# Designing a minibinder for a FAS1-like dehydratase domain

The target is a FAS1-like dehydratase domain-containing protein from Paenibacillaceae.

Target sequence: MNKIRFQVQLTTENIVQYAHSIASPLQRIGGAAVAPSTMPVTFWKTADVPWLPLKAAMIHGTQQFTYHAPLMAGMNLNCELSLVAVKHKAGRSGLLMFYTHSLICYHRDKPIAEAETVLIGRGEMI

Starting minibinder: MTERRKEGELYAKLPFEAASQLEQAIKEPNGNKQPAKLTIDIEELASDGDTTLYRVIVTAVFPD

The predicted pose of the binder on its target:
Amino acid sequence: MNKIRFQVQLTTENIVQYAHSIASPLQRIGGAAVAPSTMPVTFWKTADVPWLPLKAAMIHGTQQFTYHAPLMAGMNLNCELSLVAVKHKAGRSGLLMFYTHSLICYHRDKPIAEAETVLIGRGEMI
Amino acid sequence: MTERRKEGELYAKLPFEAASQLEQAIKEPNGNKQPAKLTIDIEELASDGDTTLYRVIVTAVFPD
Repeated sequence: MNKIRFQVQLTTENIVQYAHSIASPLQRIGGAAVAPSTMPVTFWKTADVPWLPLKAAMIHGTQQFTYHAPLMAGMNLNCELSLVAVKHKAGRSGLLMFYTHSLICYHRDKPIAEAETVLIGRGEMI
Repeated sequence: MTERRKEGELYAKLPFEAASQLEQAIKEPNGNKQPAKLTIDIEELASDGDTTLYRVIVTAVFPD
């Protein structure tokens, strides 16, 4: 399995920008902005993901998020992204490839959020 | 754990914008609490210029 690690700094600016992009109201806890529930999909956009050189050409399938605590402005997260499965299926327009990813985000060495992301691409060679 | 689910076909510019509308409908009656687990299934049905019709299913699980 391929695995990469990277860090994410949650800032108020980034949380506000993402919330606006998806038309989500901004939520606060104790004055700190809370990341919208889908924000972890953005955490690995800038990461170099060696098994997905054309990441932008893929379509989102299923997303699943698990939260042990809310993600809030001011947190620094250590994240681990793994490719956990590759499946294919014949479709009407050719081969469809399903790439299942596991993201685990740690805050102060404890898991705080986890995500599973299925990306769908056509069966093109990388 | 309490599970709530919403499904719809929605026009939006981005897929997670469509998902956000359904999530808000689930959360508002629960005091806008963040769910312990959130599952989103998205299918693009049609595209028309700047907007896209999505079929979205959002399933949220809340602590009791």

Every structure and binding effect described here is computed, and none is measured.

## Helix 1 and strand 2

Round 1. Which better describes the S20Y+I40Y+I42K variant: a stronger binder than the starting design, or a weaker one?

Result: A far weaker one, by prediction. In the starting binder, S20 on helix 1 rests against target I22 and hydrogen-bonds to its backbone. On strand 2, I40 pairs backbone to backbone with target Q63, and I42 grazes target H60 and G61. The variant cannot be placed reliably on the target. The tyrosines may crowd the interface, but no single substitution can be blamed. The starting design remains the incumbent, the best so far.

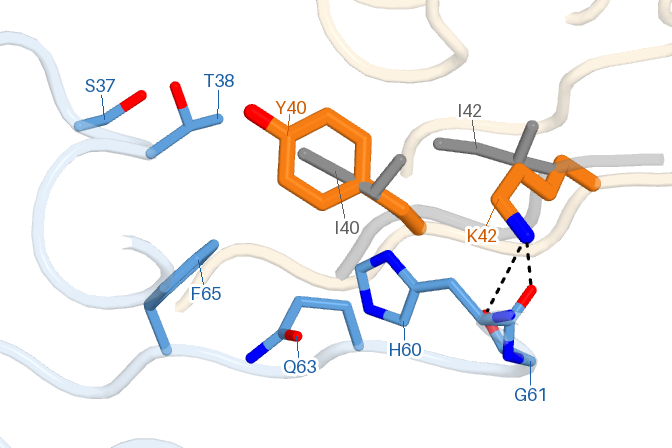
I40Y and I42K near target H60, G61 and Q63, with old side chains gray, new ones orange and target residues blue. The close-ups each come from a single predicted structure, whose polar contacts are dashed; the text counts only contacts that most of the models share.

Round 2. What would you expect if E28A were applied to the binder?

Result: Expect roughly unchanged binding. Neither glutamate nor alanine at this helix 1 position keeps contact with the target, which probably explains why the charge is dispensable. The incumbent keeps E28.

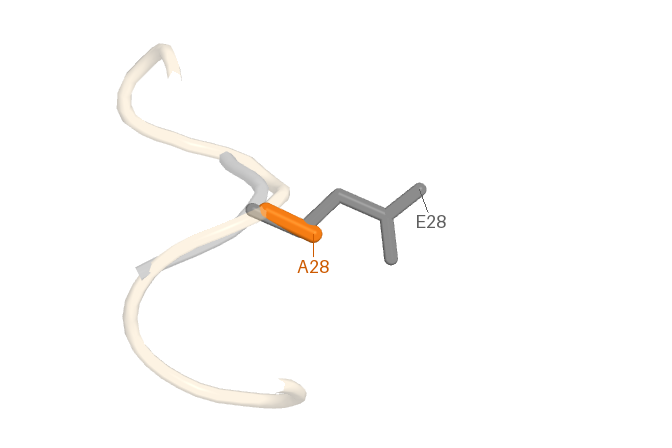
E28A, with no target residue close enough to draw.

Round 3. Is it true that K37T would leave binding unaffected?

Result: No, predicted binding drops. Both lysine and threonine lie against target Q64 from strand 2, so the contacts alone do not explain the loss. Lysine's longer chain may cover that surface better. K37 stays.

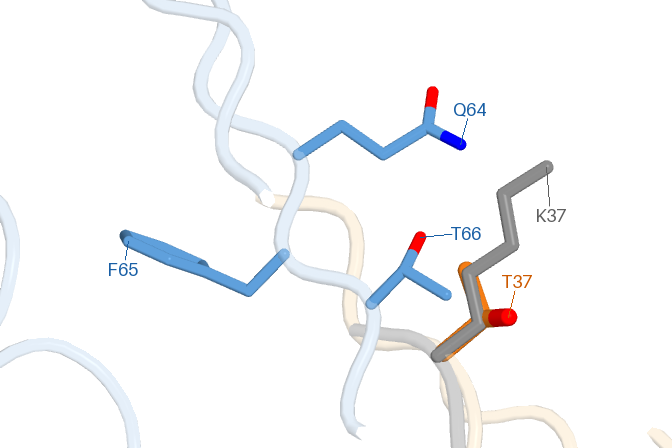
K37T beside target Q64, F65 and T66.

## The binder's loops

Round 4. Does L14A leave binding unchanged?

Result: Yes, essentially unchanged in the model. Binder L14 only brushes target S21, and alanine has no lasting contact, so that touch appears to contribute little. The substitution is not kept.

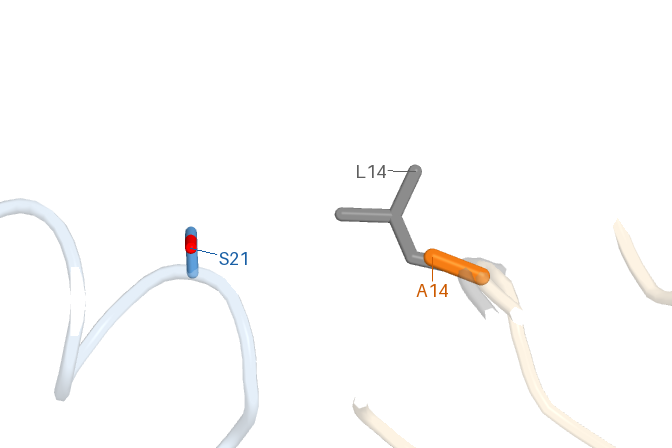
L14A near target S21.

Round 5. Is the Q34R variant a stronger binder than the incumbent, or a weaker one?

Result: A stronger one, as computed. Binder Q34 skims target V34, S37 and Y67, whereas arginine settles against target Q27 and I29. Its longer reach plausibly turns glancing contact into useful packing. Q34R joins the incumbent.

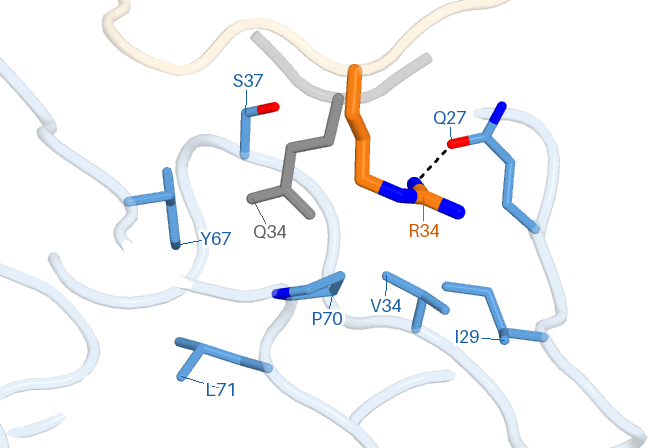
Q34R among target Q27, I29, V34, S37 and Y67.

## The paired strand and the helix beside it

Round 6. What would you expect from S20W+A36M+I40Q?

Result: Expect much weaker binding. In the incumbent, S20 sits against target I22, while A36 and I40 form backbone hydrogen bonds with target Y67 and Q63. The variant has no dependable bound arrangement and is dropped. As in round 1, a large ring replaces the small serine, suggesting crowding, though both variants also change I40.

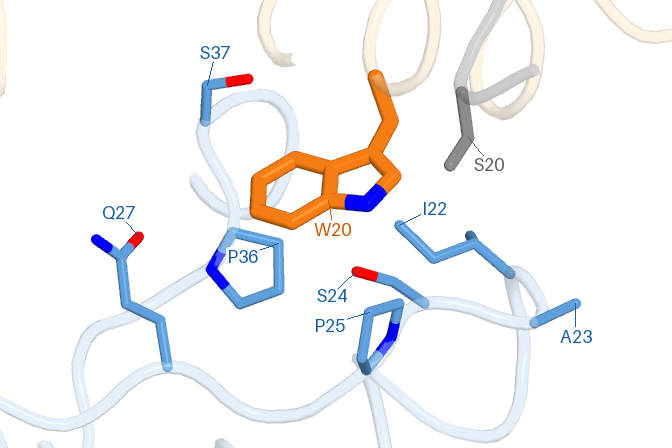
S20W near target I22, A23, S24 and S37.

Round 7. Is it true that L38M would make no difference to binding?

Result: No, modelled binding falls. Binder L38 both pairs with the backbone of target F65 and packs against that residue. Methionine preserves the pairing but leans on target S37 instead. Branched leucine probably suits the aromatic surface better than a flexible chain does, and it stays.

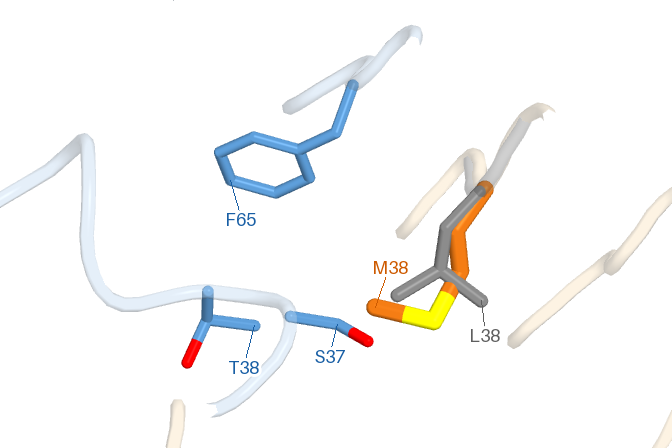
L38M beside target S37, T38 and F65.

Round 8. Does I42P leave binding unchanged?

Result: No, predicted binding goes up. Where isoleucine hardly reaches target H60 and G61, proline nestles against G61. Glycine has no side chain, so a compact ring can approach closely, and proline's rigidity may also steady this part of strand 2. The incumbent now carries Q34R+I42P.

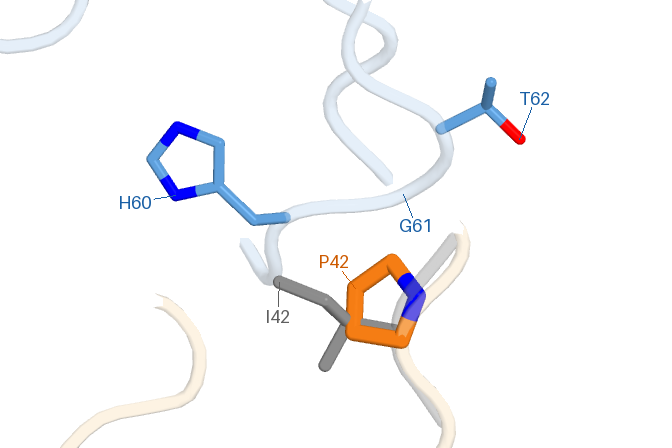
I42P beside target H60, G61 and T62.

## Helix 1 around target I22

Round 9. Which better describes the E17L variant: stronger than the incumbent, or weaker?

Result: Far weaker, by prediction. Both side chains lie against target I22, and elsewhere binder R34 loses its contact with target I29. That seems too little to explain so large a drop. Glutamate's charge may suit a partly exposed site better. E17 stays.

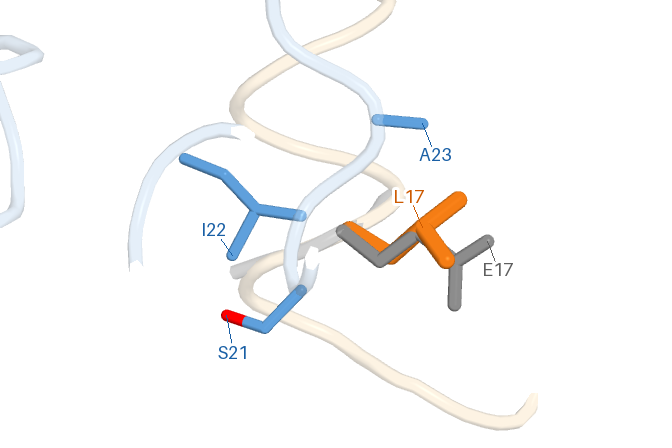
E17L near target S21, I22 and A23.

Round 10. What would you expect if the binder carried F16A+E17W+S20M?

Result: Expect far weaker binding. Binder F16 fills a patch formed by target T38, V41, H60 and Q63, while E17 and S20 meet target I22. No convincing complex emerges for the variant. Alanine may leave a hollow while the larger neighbours crowd I22, but these effects cannot be separated. The incumbent stands.

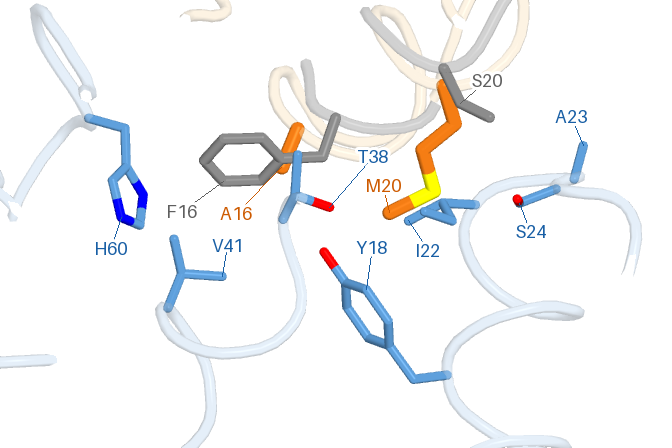
F16A and S20M, with the variant laid onto the earlier design's pose, near target I22, T38, V41 and H60.

## Across the helix, strand and loops

Round 11. Is it true that S20D+Q24L+L38V would leave binding unaffected?

Result: No, computed binding drops sharply. Binder D20 still touches target I22 but trades serine's hydrogen bond to that backbone for one to target S24. L24 rests on target P25 as glutamine does. V38 keeps the backbone pairing with target F65 but loses the packing. Binder R34 leaves target I29 for V34 and hydrogen-bonds to Q27 and the A35 backbone. The new bonds apparently cannot offset the costs, which may include partly burying a charge. The variant is discarded.

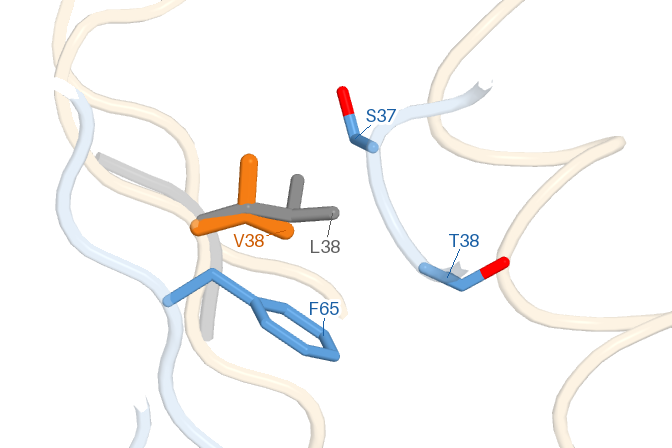
L38V beside target S37, T38 and F65.

Round 12. Does A36I leave binding unchanged?

Result: Yes, the prediction is about the same. Either residue pairs with target Y67 through the backbone, and the larger side chain adds no steady packing. The incumbent keeps A36.

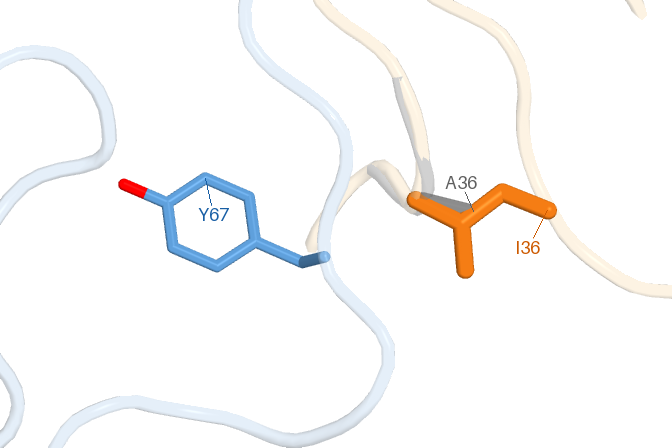
A36I beside target Y67.

Round 13. Is L14F+K27Q+L38Q a stronger binder than the incumbent, or a weaker one?

Result: A weaker one, as modelled. Binder F14 gains packing against target S21 and I22, and the glutamine at helix position 27 keeps lysine's hydrogen bond to target Q27. Binder Q38 retains the backbone pairing but exchanges packing on target F65 for a hydrogen bond to S37. Binder R34 shifts as in round 11. Losing the hydrophobic contact with F65 is a plausible cause, though it is not isolated here. None of these substitutions is kept.

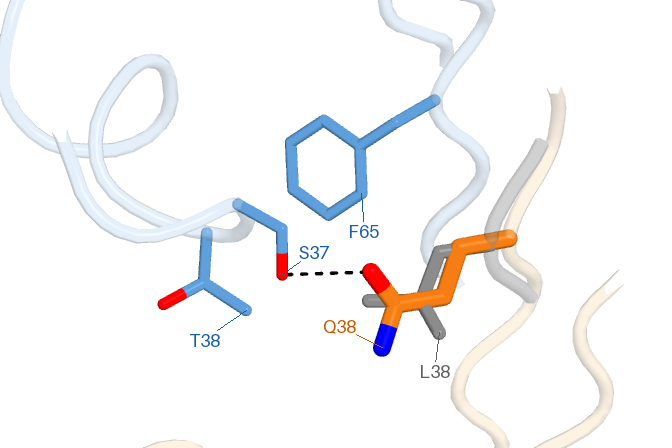
L38Q beside target S37, T38 and F65.

Round 14. What would you expect from P15L?

Result: Expect much weaker binding. Binder P15 has no persistent target contact, yet replacing it leaves the binding mode uncertain, so lost contacts offer no explanation. Proline may set the start of helix 1, or leucine may be too bulky there. P15 stays.

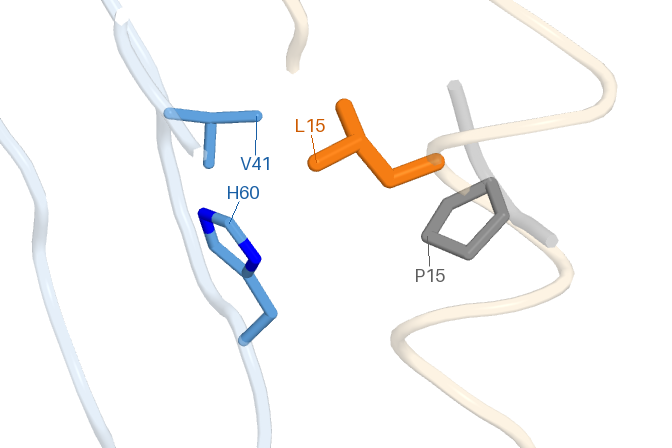
P15L near target V41 and H60.

## The surface around target T38

Round 15. Is it true that L38V alone would leave binding unaffected?

Result: No, predicted binding falls steeply. Valine maintains the backbone pairing with target F65 but no longer packs against it, and binder F16 loses touch with target T38. One carbon shorter than leucine, valine probably cannot span the gap. This substitution could account for much of the loss in round 11. L38 stays.

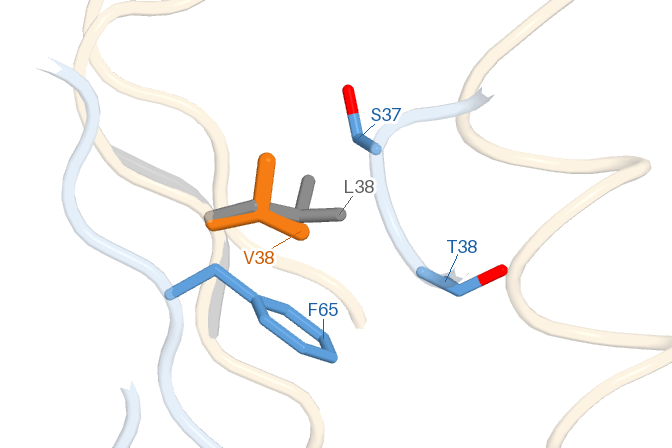
L38V with target S37, T38 and F65.

Round 16. Which better describes F16M+K27M+T51K: a stronger binder than the incumbent, or a weaker one?

Result: A stronger binder, by prediction. Binder M16 covers the same target residues as phenylalanine: T38, V41, H60 and Q63. M27 gives up the hydrogen bond to target Q27 and only grazes it, while position 51 on strand 3 has no steady contact before or after. Elsewhere, binder P15 now meets target H60, and binder Q21 hydrogen-bonds to the target's A23 backbone. Flexible methionine may let the helix settle more closely, but the credit belongs to the set. All three substitutions are carried forward.

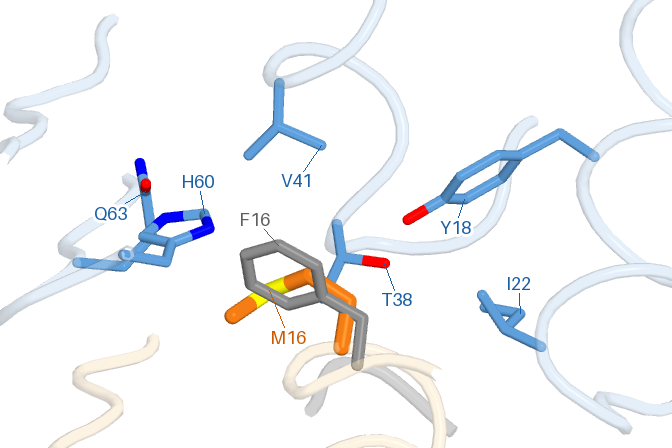
F16M among target T38, V41, H60 and Q63.

## The whole interface

The best design carries F16M+K27M+Q34R+I42P+T51K. It is predicted to bind far better than the start, with a confidently modelled interface.

Final sequence: MTERRKEGELYAKLPMEAASQLEQAIMEPNGNKRPAKLTIDPEELASDGDKTLYRVIVTAVFPD

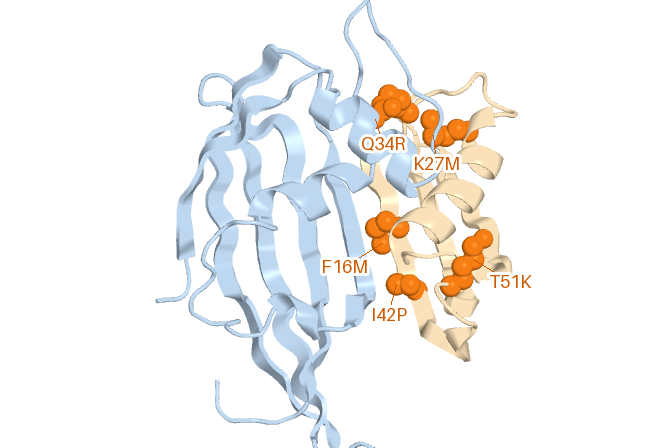
The final complex, with the target pale blue, the binder pale orange and side chains that differ from the start as orange spheres.

The predictions favor a binder strand whose positions 36, 38 and 40 pair with the backbone of target Y67, F65 and Q63. Leucine is preferred at 38, where every replacement tried loses packing on F65. Lysine does better than threonine at 37, proline at 42 suits target G61, and 36 accepts alanine or isoleucine. In the loop, the long arginine at 34 is favored, and in the final model it reaches target Q27, V34 and A35.

On helix 1, the predictions favor proline at 15, a sizeable hydrophobic side chain at 16, and glutamate over leucine at 17. A small serine at 20 looks safest against target I22, although it is only ever changed alongside other positions. They argue against leucine at 15, bulky combinations around target I22, and giving up the hydrophobic fit on target F65, even when new hydrogen bonds come in exchange.